Student: The target is a polyketide cyclase from Streptosporangiales, possibly one domain of it: MAEFEATRGMPAESMVVFGVASDVEIMDRWLPQGLSVHGSGPGTVEADGSLVPGDGRHEGLFRASEDQLRVEWGGRDHPDYSGWLQVADSAAGTSEVTVHISLLDEAQSGGRAEEVRELLDRSLDRLADEVQRRVSDAG

The starting antibody Fv, numbered sequentially along each chain, is: VH: EVQLVQSGAEVKKPGESLKISCKGSGYDFTRFNVGWVRQMPGKGLEWMGIIFRDGVTTRYSPSFQGQVTISADKSITTAYLQWSSLKASDTAMYYCARATYSSTLEYWGQGTLVTVSS VL: DIVMTQTPLSSPVTLGQPASISCRSSQSEGLLGVDLEVSWLQQRPGQPPRLLIYDTRFRESGVPDRFSGSGAGTDFTLKISRVEAEDVGVYYCMQDEKYPFTFGGGTKVEIK

Predicted structure:
């Protein structure tokens, strides 16, 4: 099992950032291109797109805890992947996001570790952009 | 309101030095990178380079590496583009733009026209 | 360097009709098959560029919904569903993911 983690400072307080990060309706704005996520029932989501070979349809569990500022996910029928996102306060008016993913398929991750890390960093940059847009719109 | 205000138009002779400015306001200047873009008369846009939010780290397009200097002064929220010795081929409109965290050029200055003629 | 090739160079359009602008990248530099992302800029006559679309398909705040972007792999498209007089100008695609960032050559939209 390969594990990857990335951390980024965010331009808003933790509750604002959590609101953006846990909003299934806008996740495709910051998730990697070719990955689409939408709700399919209580505590469940469906992910699809070109990142996964074949039809790429996967049903997963999704849990967002506002009091813990934490989002967790995993495969419903197969534990091939799991991850979490954690928001924490930092300086006044700012926060920090940590994303952790676990991949069972070492062939996909072992020789591609730097690409996975770069993908996570770019997604966190895009998340920061969506947070910034949320703050600017609320204005 | 986010604004980037550039210094005024310049008329110069070949061999002269020049430093043009881009002052950011309405946001925390220390959070965003600033890019510079050239547009020669009647031509398209060319990415020249970027200065990172730390005000020190730069990245240049290979076409402009060693030809210009990009810098910033965080204390006065200002980015700079500088030539030590202008050429007639430097005649162009120069734009600064504030980059998003993912490097998209989002807010643009009004441009600075630089004319270099003998 | 990633070369961005735009077509057409000029797109004369009847007012109220659609316009479609293409941009092709010389390579796809995505992770694990993830495509390169592009942005689209509008430059009206005598004005600085303005961001329309980021990350291939998302409209910047304040951009009318008649503008839409799409693309995958090396092929990207900006569409204007009904061209208005204020849409006259030059449109540029830009890849802003790998240094050095590069622009397409521009497409002039004009009313015929």
């Amino acid at each position: 099992m390969a594990e990857f983690e990335a951390t980024r400072g965010m331009p808003a307080e933790s509750m604002v950032v959590f609101g953006v990060a846990s909003d299934v309706e806008i996740m495709d704005r910051w998730l990697p291109q070719g990955l689409s996520v939408h709700g399919s029932g209580p505590g469940t989501v469906e992910a699809d797109g070109s990142l996964v070979p074949g039809d790429g349809r996967h049903e997963g569990l999704f849990r967002a805890s506002e009091d813990q500022l934490r989002v967790e996910w995993g495969g419903r029928d197969h534990p091939d992947y799991s991850g979490w996102l954690q928001v924490a306060d930092s300086a006044a008016g700012t926060s920090e996001v940590t994303v952790h993913i676990s991949l069972l398929d070492e062939a996909q991750s072992g020789g591609r570790a730097e690409e996975v890390r770069e993908l996570l960093d770019r997604s966190l940059d895009r998340l920061a952009d969506e947070v910034q847009r949320r703050v600017s719109d609320a204005g | 309101e986010v604004q980037l205000v550039q210094s005024g138009a310049e008329v110069k002779k070949p061999g002269e030095s020049l430093k043009i400015s881009c002052k950011g306001s309405g946001y925390d200047f220390t959070r965003f990178n600033v890019g510079w873009v050239r547009q020669m008369p009647g031509k398209g846009l060319e990415w020249m380079g970027i200065i990172f939010r730390d005000g020190v780290t730069t990245r240049y397009s290979p076409s402009f590496q060693g030809q210009v200097t990009i810098s910033a002064d965080k204390s006065i929220t200002t980015a700079y583009l500088q030539w030590s010795s202008l050429k007639a081929s430097d005649t162009a409109m120069y734009y600064c733009a504030r980059a998003t965290y993912s490097s998209t050029l989002e807010y643009w200055g009004q441009g600075t026209l630089v004319t270099v003629s003998s | 360097d990633i070369v961005m090739t735009q077509t057409p160079l000029s797109s004369p359009v009847t007012l109220g009709q659609p316009a479609s602008i293409s941009c092709r990248s010389s390579q796809s530099e995505g992770l694990l098959g993830v495509d390169l992302e592009v942005s689209w800029l509008q430059q009206r006559p005598g004005q600085p560029p303005r961001l329309l679309i980021y990350d291939t398909r998302f409209r910047e705040s304040g951009v009318p919904d008649r503008f839409s972007g799409s693309g995958a792999g090396t092929d990207f498209t900006l569409k204007i569903s009904r061209v208005e007089a204020e849409d006259v100008g030059v449109y540029y695609c830009m890849q802003d993911e790998k240094y050095p960032f590069t622009f397409g050559g521009g497409t002039k939209v004009e009313i015929k």

Tutor: Every structure and effect here comes from comparing computed predictions, not from measurement.

Student: The first design takes heavy-chain Tyr101 to Arg and light-chain Arg57 to Gly. The tyrosine lies against target Arg8, Pro11, Ala128, Asp129 and Gln132, and Arg57 forms a salt bridge with target Asp28. What happens?

Tutor: The predicted effect is strongly negative, and the antibody has no reliable placement. Losing an aromatic contact and a charge pair together is a plausible cause. The start remains the working design.

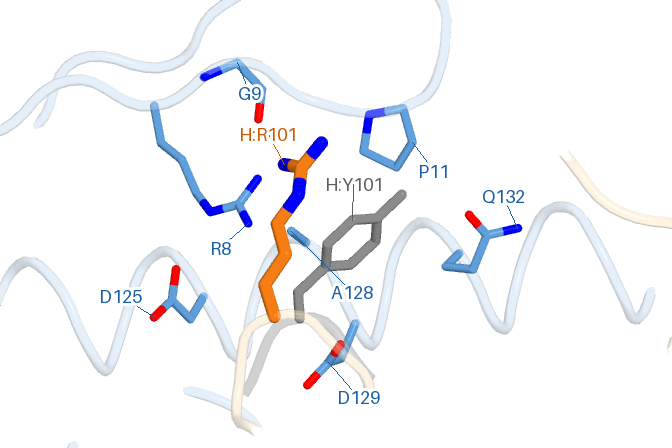
Heavy-chain Tyr101 to Arg, overlaid on the earlier pose near target Asp129 and Gln132, with the old side chain gray, the new orange and target residues blue. These views use one predicted model apiece and draw its polar contacts as dashes; the description keeps to bonds found in a majority of the models.

Student: What about heavy-chain Tyr101 to Phe and Glu106 to Gln, with light-chain Gly30 to Lys and Lys98 to His? Glu106 grazes target Arg133, and the light-chain pair make no lasting contact.

Tutor: This is predicted to bind more tightly and becomes the working design. Phe101 keeps the backbone hydrogen bond to target Asp129, trades target Arg8 for Asp125 and loses the hydrogen bond to target Gln132. The ring seems to matter more than the hydroxyl, though no single replacement can take the credit.

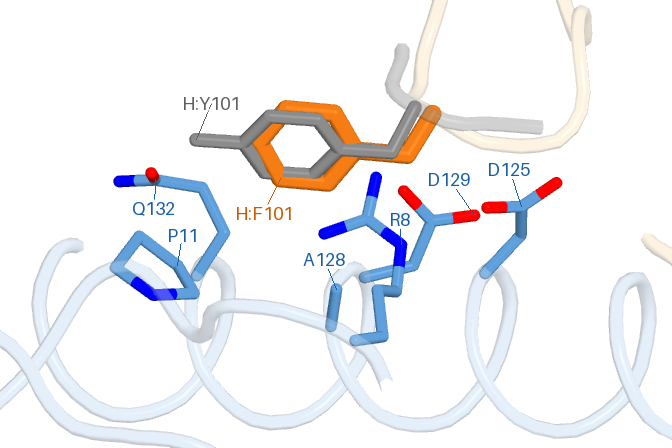
Heavy-chain Tyr101 to Phe beside target Pro11, Asp125 and Gln132.

Student: Suppose heavy-chain Phe101 to Tyr comes with light-chain Gly33 to Asn, Arg57 to Lys and Glu97 to Leu. Gly33 skims target Ser50 and Arg112, Arg57 pairs with target Asp28, and Glu97 with target Arg122 and Arg126.

Tutor: The predicted effect is negative. Tyrosine regains its hydrogen bond, but lysine hardly reaches target Asp28, and leucine meets target Arg122 without a charge. The lost salt bridges may together explain it.

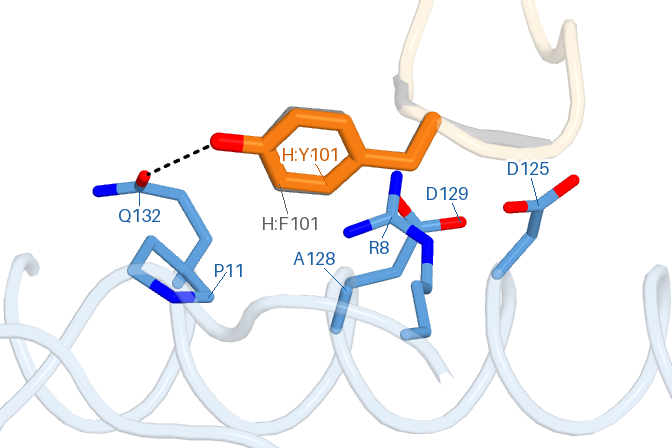
Heavy-chain Phe101 to Tyr near target Arg8 and Gln132.

Student: And heavy-chain Phe101 to Arg and Gln106 to Trp, plus light-chain Lys30 to Tyr and Ser61 to Tyr? Besides the ring's contacts, Gln106 brushes target Arg133 and Ser61 hydrogen-bonds to target Asp137, while Lys30 has no steady partner.

Tutor: It is predicted to bind far more weakly. The antibody shifts, Arg101 pairs with target Glu118, and heavy-chain Ser102 loses both hydrogen bonds to target Asp129. All three new aromatics find contacts, but these apparently cannot replace the original grip on that helix.

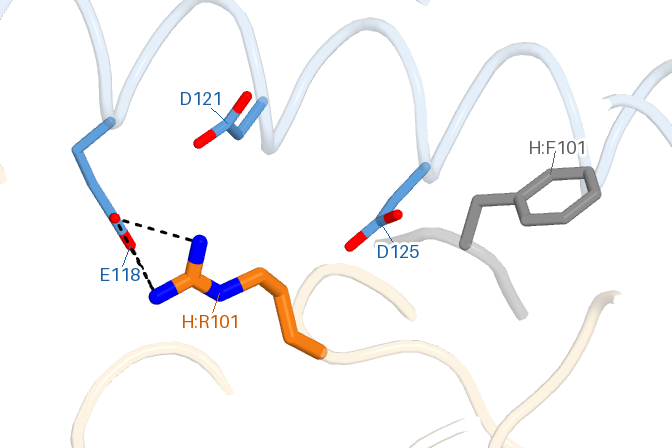
Heavy-chain Phe101 to Arg near target Glu118 and Asp125, with the old binder overlaid on the new pose.

Student: How do light-chain Leu31 to Met, Asp35 to Glu, Asp55 to Asn and Phe58 to Tyr fare? On the target, the leucine covers Glu115, Glu118 and Leu119, the aspartates respectively graze Gln33 and pair with Arg126, and the phenylalanine meets Asp28 and Arg29.

Tutor: Predicted binding is about unchanged, so the working design stays. Met31 and Tyr58 touch less, and the salt bridges to target Arg126 and Asp28 go. A hydrogen bond from Asn55 to the backbone of target Arg29 may partly compensate.

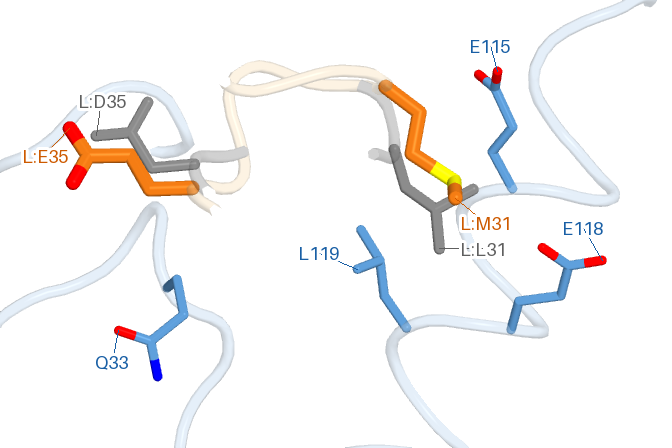
Light-chain Leu31 to Met and Asp35 to Glu, with target Gln33 and Glu115.

Student: What of heavy-chain Arg31 to Tyr and light-chain Arg57 to Asn? The first only brushes target Pro11 and Thr94, while the second pairs with target Asp28.

Tutor: Here the predicted effect is negative. Neither new residue holds a contact. Losing the charge opposite target Asp28 may contribute, although the previous design loses that bridge at no net cost.

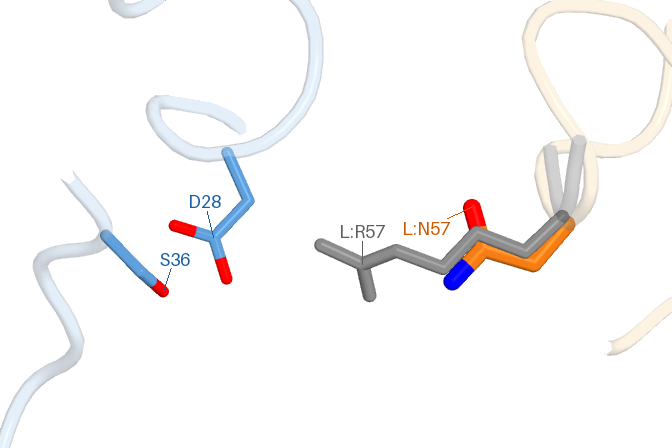
Light-chain Arg57 to Asn near target Asp28 and Ser36.

Student: Next come heavy-chain Arg31 to Glu and Phe101 to Tyr, with light-chain Lys30 to Gly and Val34 to Ile. The valine rests on target Gln33, and the others sit as before.

Tutor: The predicted effect is roughly neutral, and nothing is kept. Ile34 also reaches target Leu51 and Leu119, but light-chain Glu97 loses its bridge to target Arg126, so gains and losses may cancel.

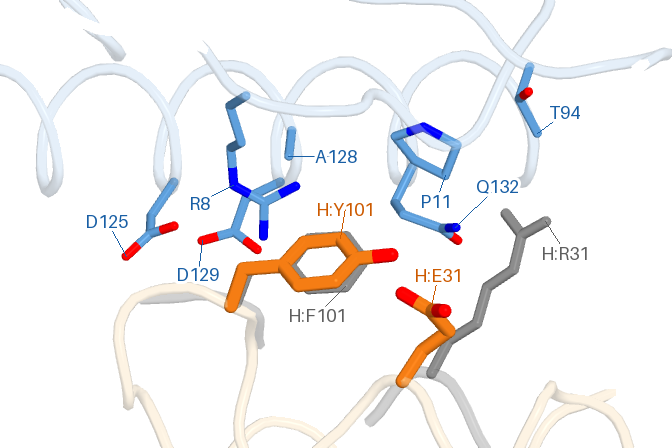
Heavy-chain Phe101 to Tyr and Arg31 to Glu, with target Pro11, Thr94 and Asp129.

Student: Consider heavy-chain Ser102 to Gln with light-chain Leu31 to Ile, Leu32 to Phe and Phe58 to Ile. The serine bonds to target Asp129, the leucines line the target helix from Arg112 to Leu119, and Phe58 covers target Asp28 and Arg29.

Tutor: This design is predicted to bind much more weakly, with no dependable pose to inspect. Reshaping four contacting side chains probably spoils the fit, but their shares are unknown.

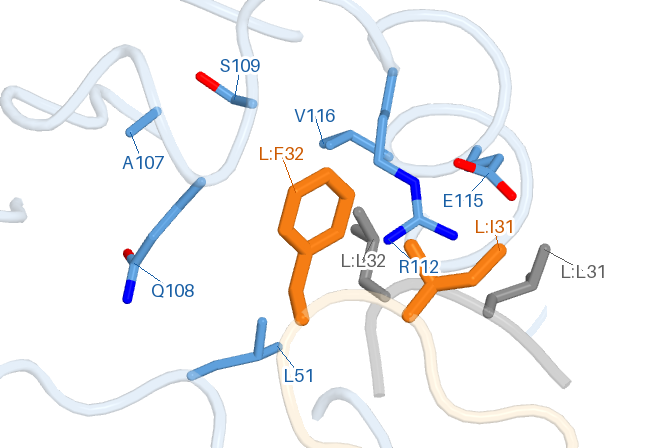
Light-chain Leu32 to Phe and Leu31 to Ile, overlaid on the earlier pose near target Arg112 and Glu115.

Student: What follows from heavy-chain Val56 to Thr and Phe101 to Tyr, with light-chain Val34 to Leu and Glu97 to Thr? Val56 has no stable contact, while the others meet target Asp129, Gln33 and the Arg122 and Arg126 pair, respectively.

Tutor: Predicted binding hardly changes, and the working design stands. Thr97 gives up the salt bridges and light-chain Leu31 loses its packing, but light-chain Glu37 picks up target Arg126 and new backbone hydrogen bonds form, perhaps restoring the balance.

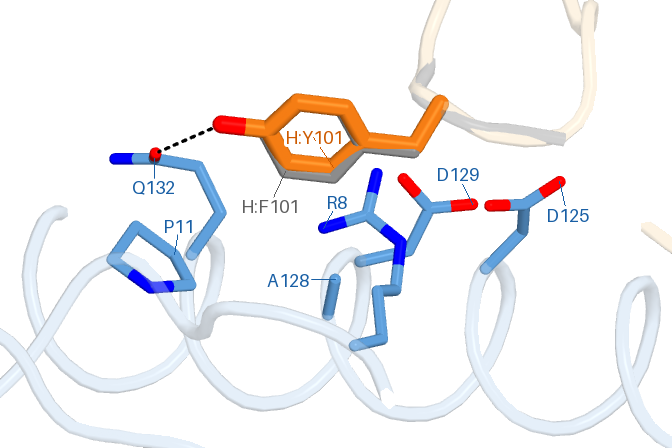
Heavy-chain Phe101 to Tyr among target Arg8, Asp125 and Asp129.

Student: And heavy-chain Thr104 to Gln with light-chain Val34 to Leu? The threonine has no regular partner, and the valine touches target Gln33.

Tutor: The predicted effect is positive, making this the working design. Leu34 adds target Leu119, while Gln104 only grazes target Asp129 and Arg133. Light-chain Glu29 now pairs with target Arg122, and light-chain Leu32 gains a backbone hydrogen bond to target Glu115. The longer hydrophobic side chain may seat the loop better, though leucine and isoleucine here bring no net gain in other combinations.

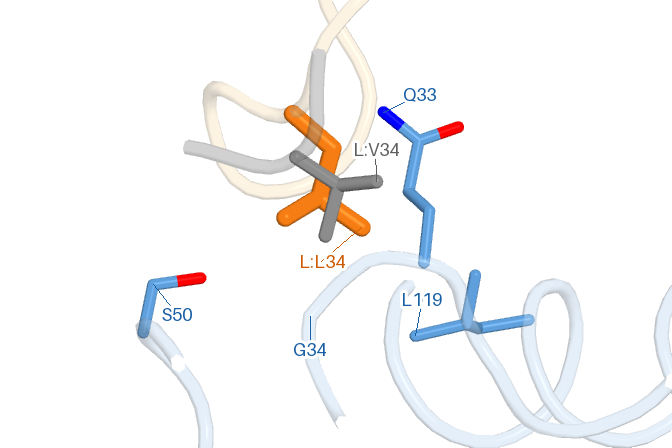
Light-chain Val34 to Leu with target Gln33 and Leu119.

Student: How about heavy-chain Val34 to Thr and light-chain Gly33 to Asp? This valine makes no steady contact, and the glycine skims target Arg112.

Tutor: The predicted effect is about neutral, so neither is kept. The threonine finds no partner and the aspartate still only skims target Arg112, which fits the result.

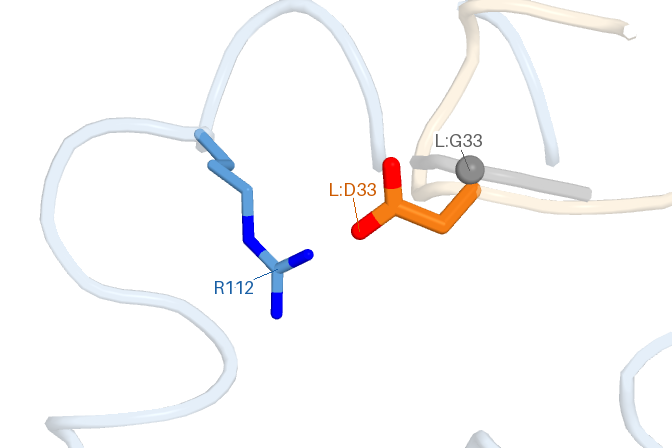
Light-chain Gly33 to Asp beside target Arg112.

Student: Take heavy-chain Phe32 to Ser and light-chain Asp35 to Ser. The ring leans on target Gln132, and the aspartate has a backbone hydrogen bond with target Gln33.

Tutor: That has a large negative predicted effect. Both contacts vanish, heavy-chain Arg53 comes near the like-charged target Arg8, and packing thins in both chains. Either original residue may help position its neighbors.

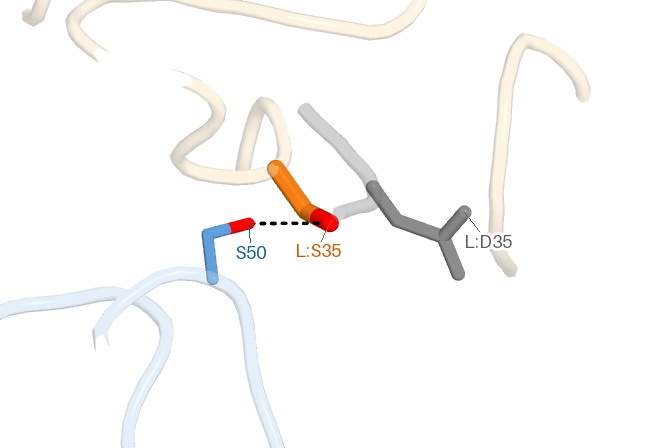
Light-chain Asp35 to Ser near target Ser50, with the old binder overlaid on the new pose.

Student: What about light-chain Glu29 to Trp, Leu31 to Trp, Leu32 to Tyr and Leu34 to His? The glutamate pairs with target Arg122, and all three leucines touch target Leu119.

Tutor: The antibody is predicted to bind far more weakly. His34 hydrogen-bonds to target Arg122, but the salt bridge goes and none of the rings packs against target Leu119. They are probably too bulky or rigid for this surface.

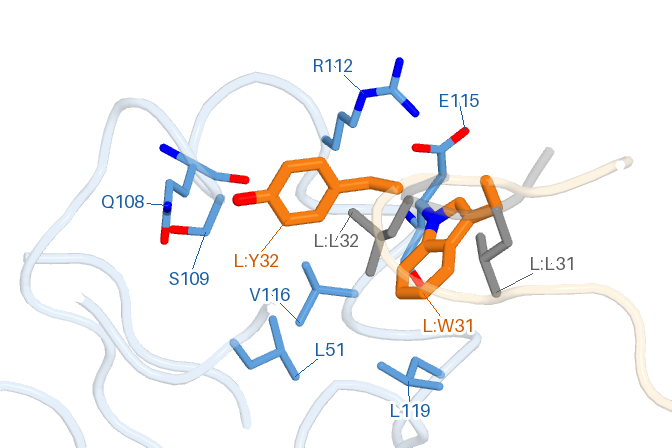
Light-chain Leu32 to Tyr and Leu31 to Trp, with target Arg112, Glu115 and Leu119.

Student: And heavy-chain Arg31 to Glu with light-chain Glu29 to Ser, Gly33 to Asp and Glu97 to Asn? The arginine and glycine only brush the target. Both glutamates pair with target Arg122, and Glu97 also with target Arg126.

Tutor: It is predicted to bind more tightly and becomes the working design. Asp33 now forms a salt bridge with target Arg112, Asn97 has a backbone hydrogen bond with target Arg122, and heavy-chain Ser102 bonds to the backbone of target Arg126. Glu31 and Ser29 hold no contacts. Since Asp33 brings no gain in its earlier pairing, the benefit probably depends on the combination.

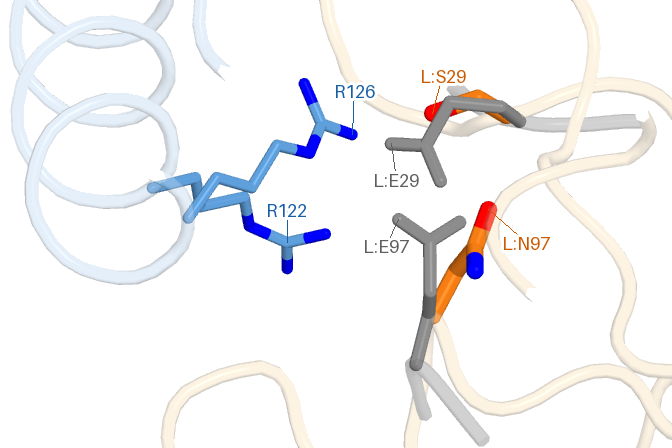
Light-chain Glu97 to Asn and Glu29 to Ser, with target Arg122 and Arg126.

Student: Which design is best overall?

Tutor: That last one, which has a confidently modelled interface and is predicted to bind far more tightly than the start: VH: EVQLVQSGAEVKKPGESLKISCKGSGYDFTEFNVGWVRQMPGKGLEWMGIIFRDGVTTRYSPSFQGQVTISADKSITTAYLQWSSLKASDTAMYYCARATFSSQLQYWGQGTLVTVSS VL: DIVMTQTPLSSPVTLGQPASISCRSSQSSKLLDLDLEVSWLQQRPGQPPRLLIYDTRFRESGVPDRFSGSGAGTDFTLKISRVEAEDVGVYYCMQDNHYPFTFGGGTKVEIK

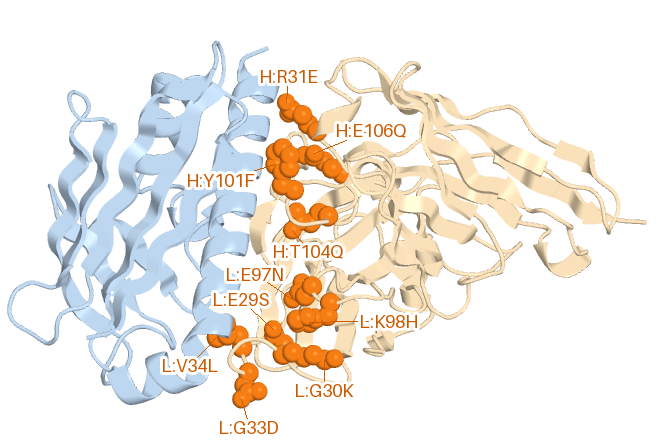
The whole final complex, with the target pale blue, the binder pale orange and side chains that differ from the start as orange spheres.

Student: So what does this target want from a binder?

Tutor: In the heavy chain, the predictions favor an aromatic ring at 101 against the target helix from Asp125 to Gln132, a small hydrogen-bonding Ser102 at target Asp129, and Phe32 on target Gln132.

In the light chain, they favor leucines at 31, 32 and 34 around target Leu119, with Asp35 beside target Gln33 and an aromatic at 58 on target Arg29. Complementary charges surround this packing: light-chain Asp33, Asp55, Arg57 and Glu60 face target Arg112, Arg126, Asp28 and Arg133, respectively. Not every salt bridge is needed, as light-chain Ser29 and Asn97 show.

The predictions disfavor arginine at heavy-chain 101, large rings in place of the light-chain leucines, replacing light-chain Arg57, and shrinking heavy-chain Phe32 and light-chain Asp35 together to serine. Because the replacements always come in groups, each preference is an inference.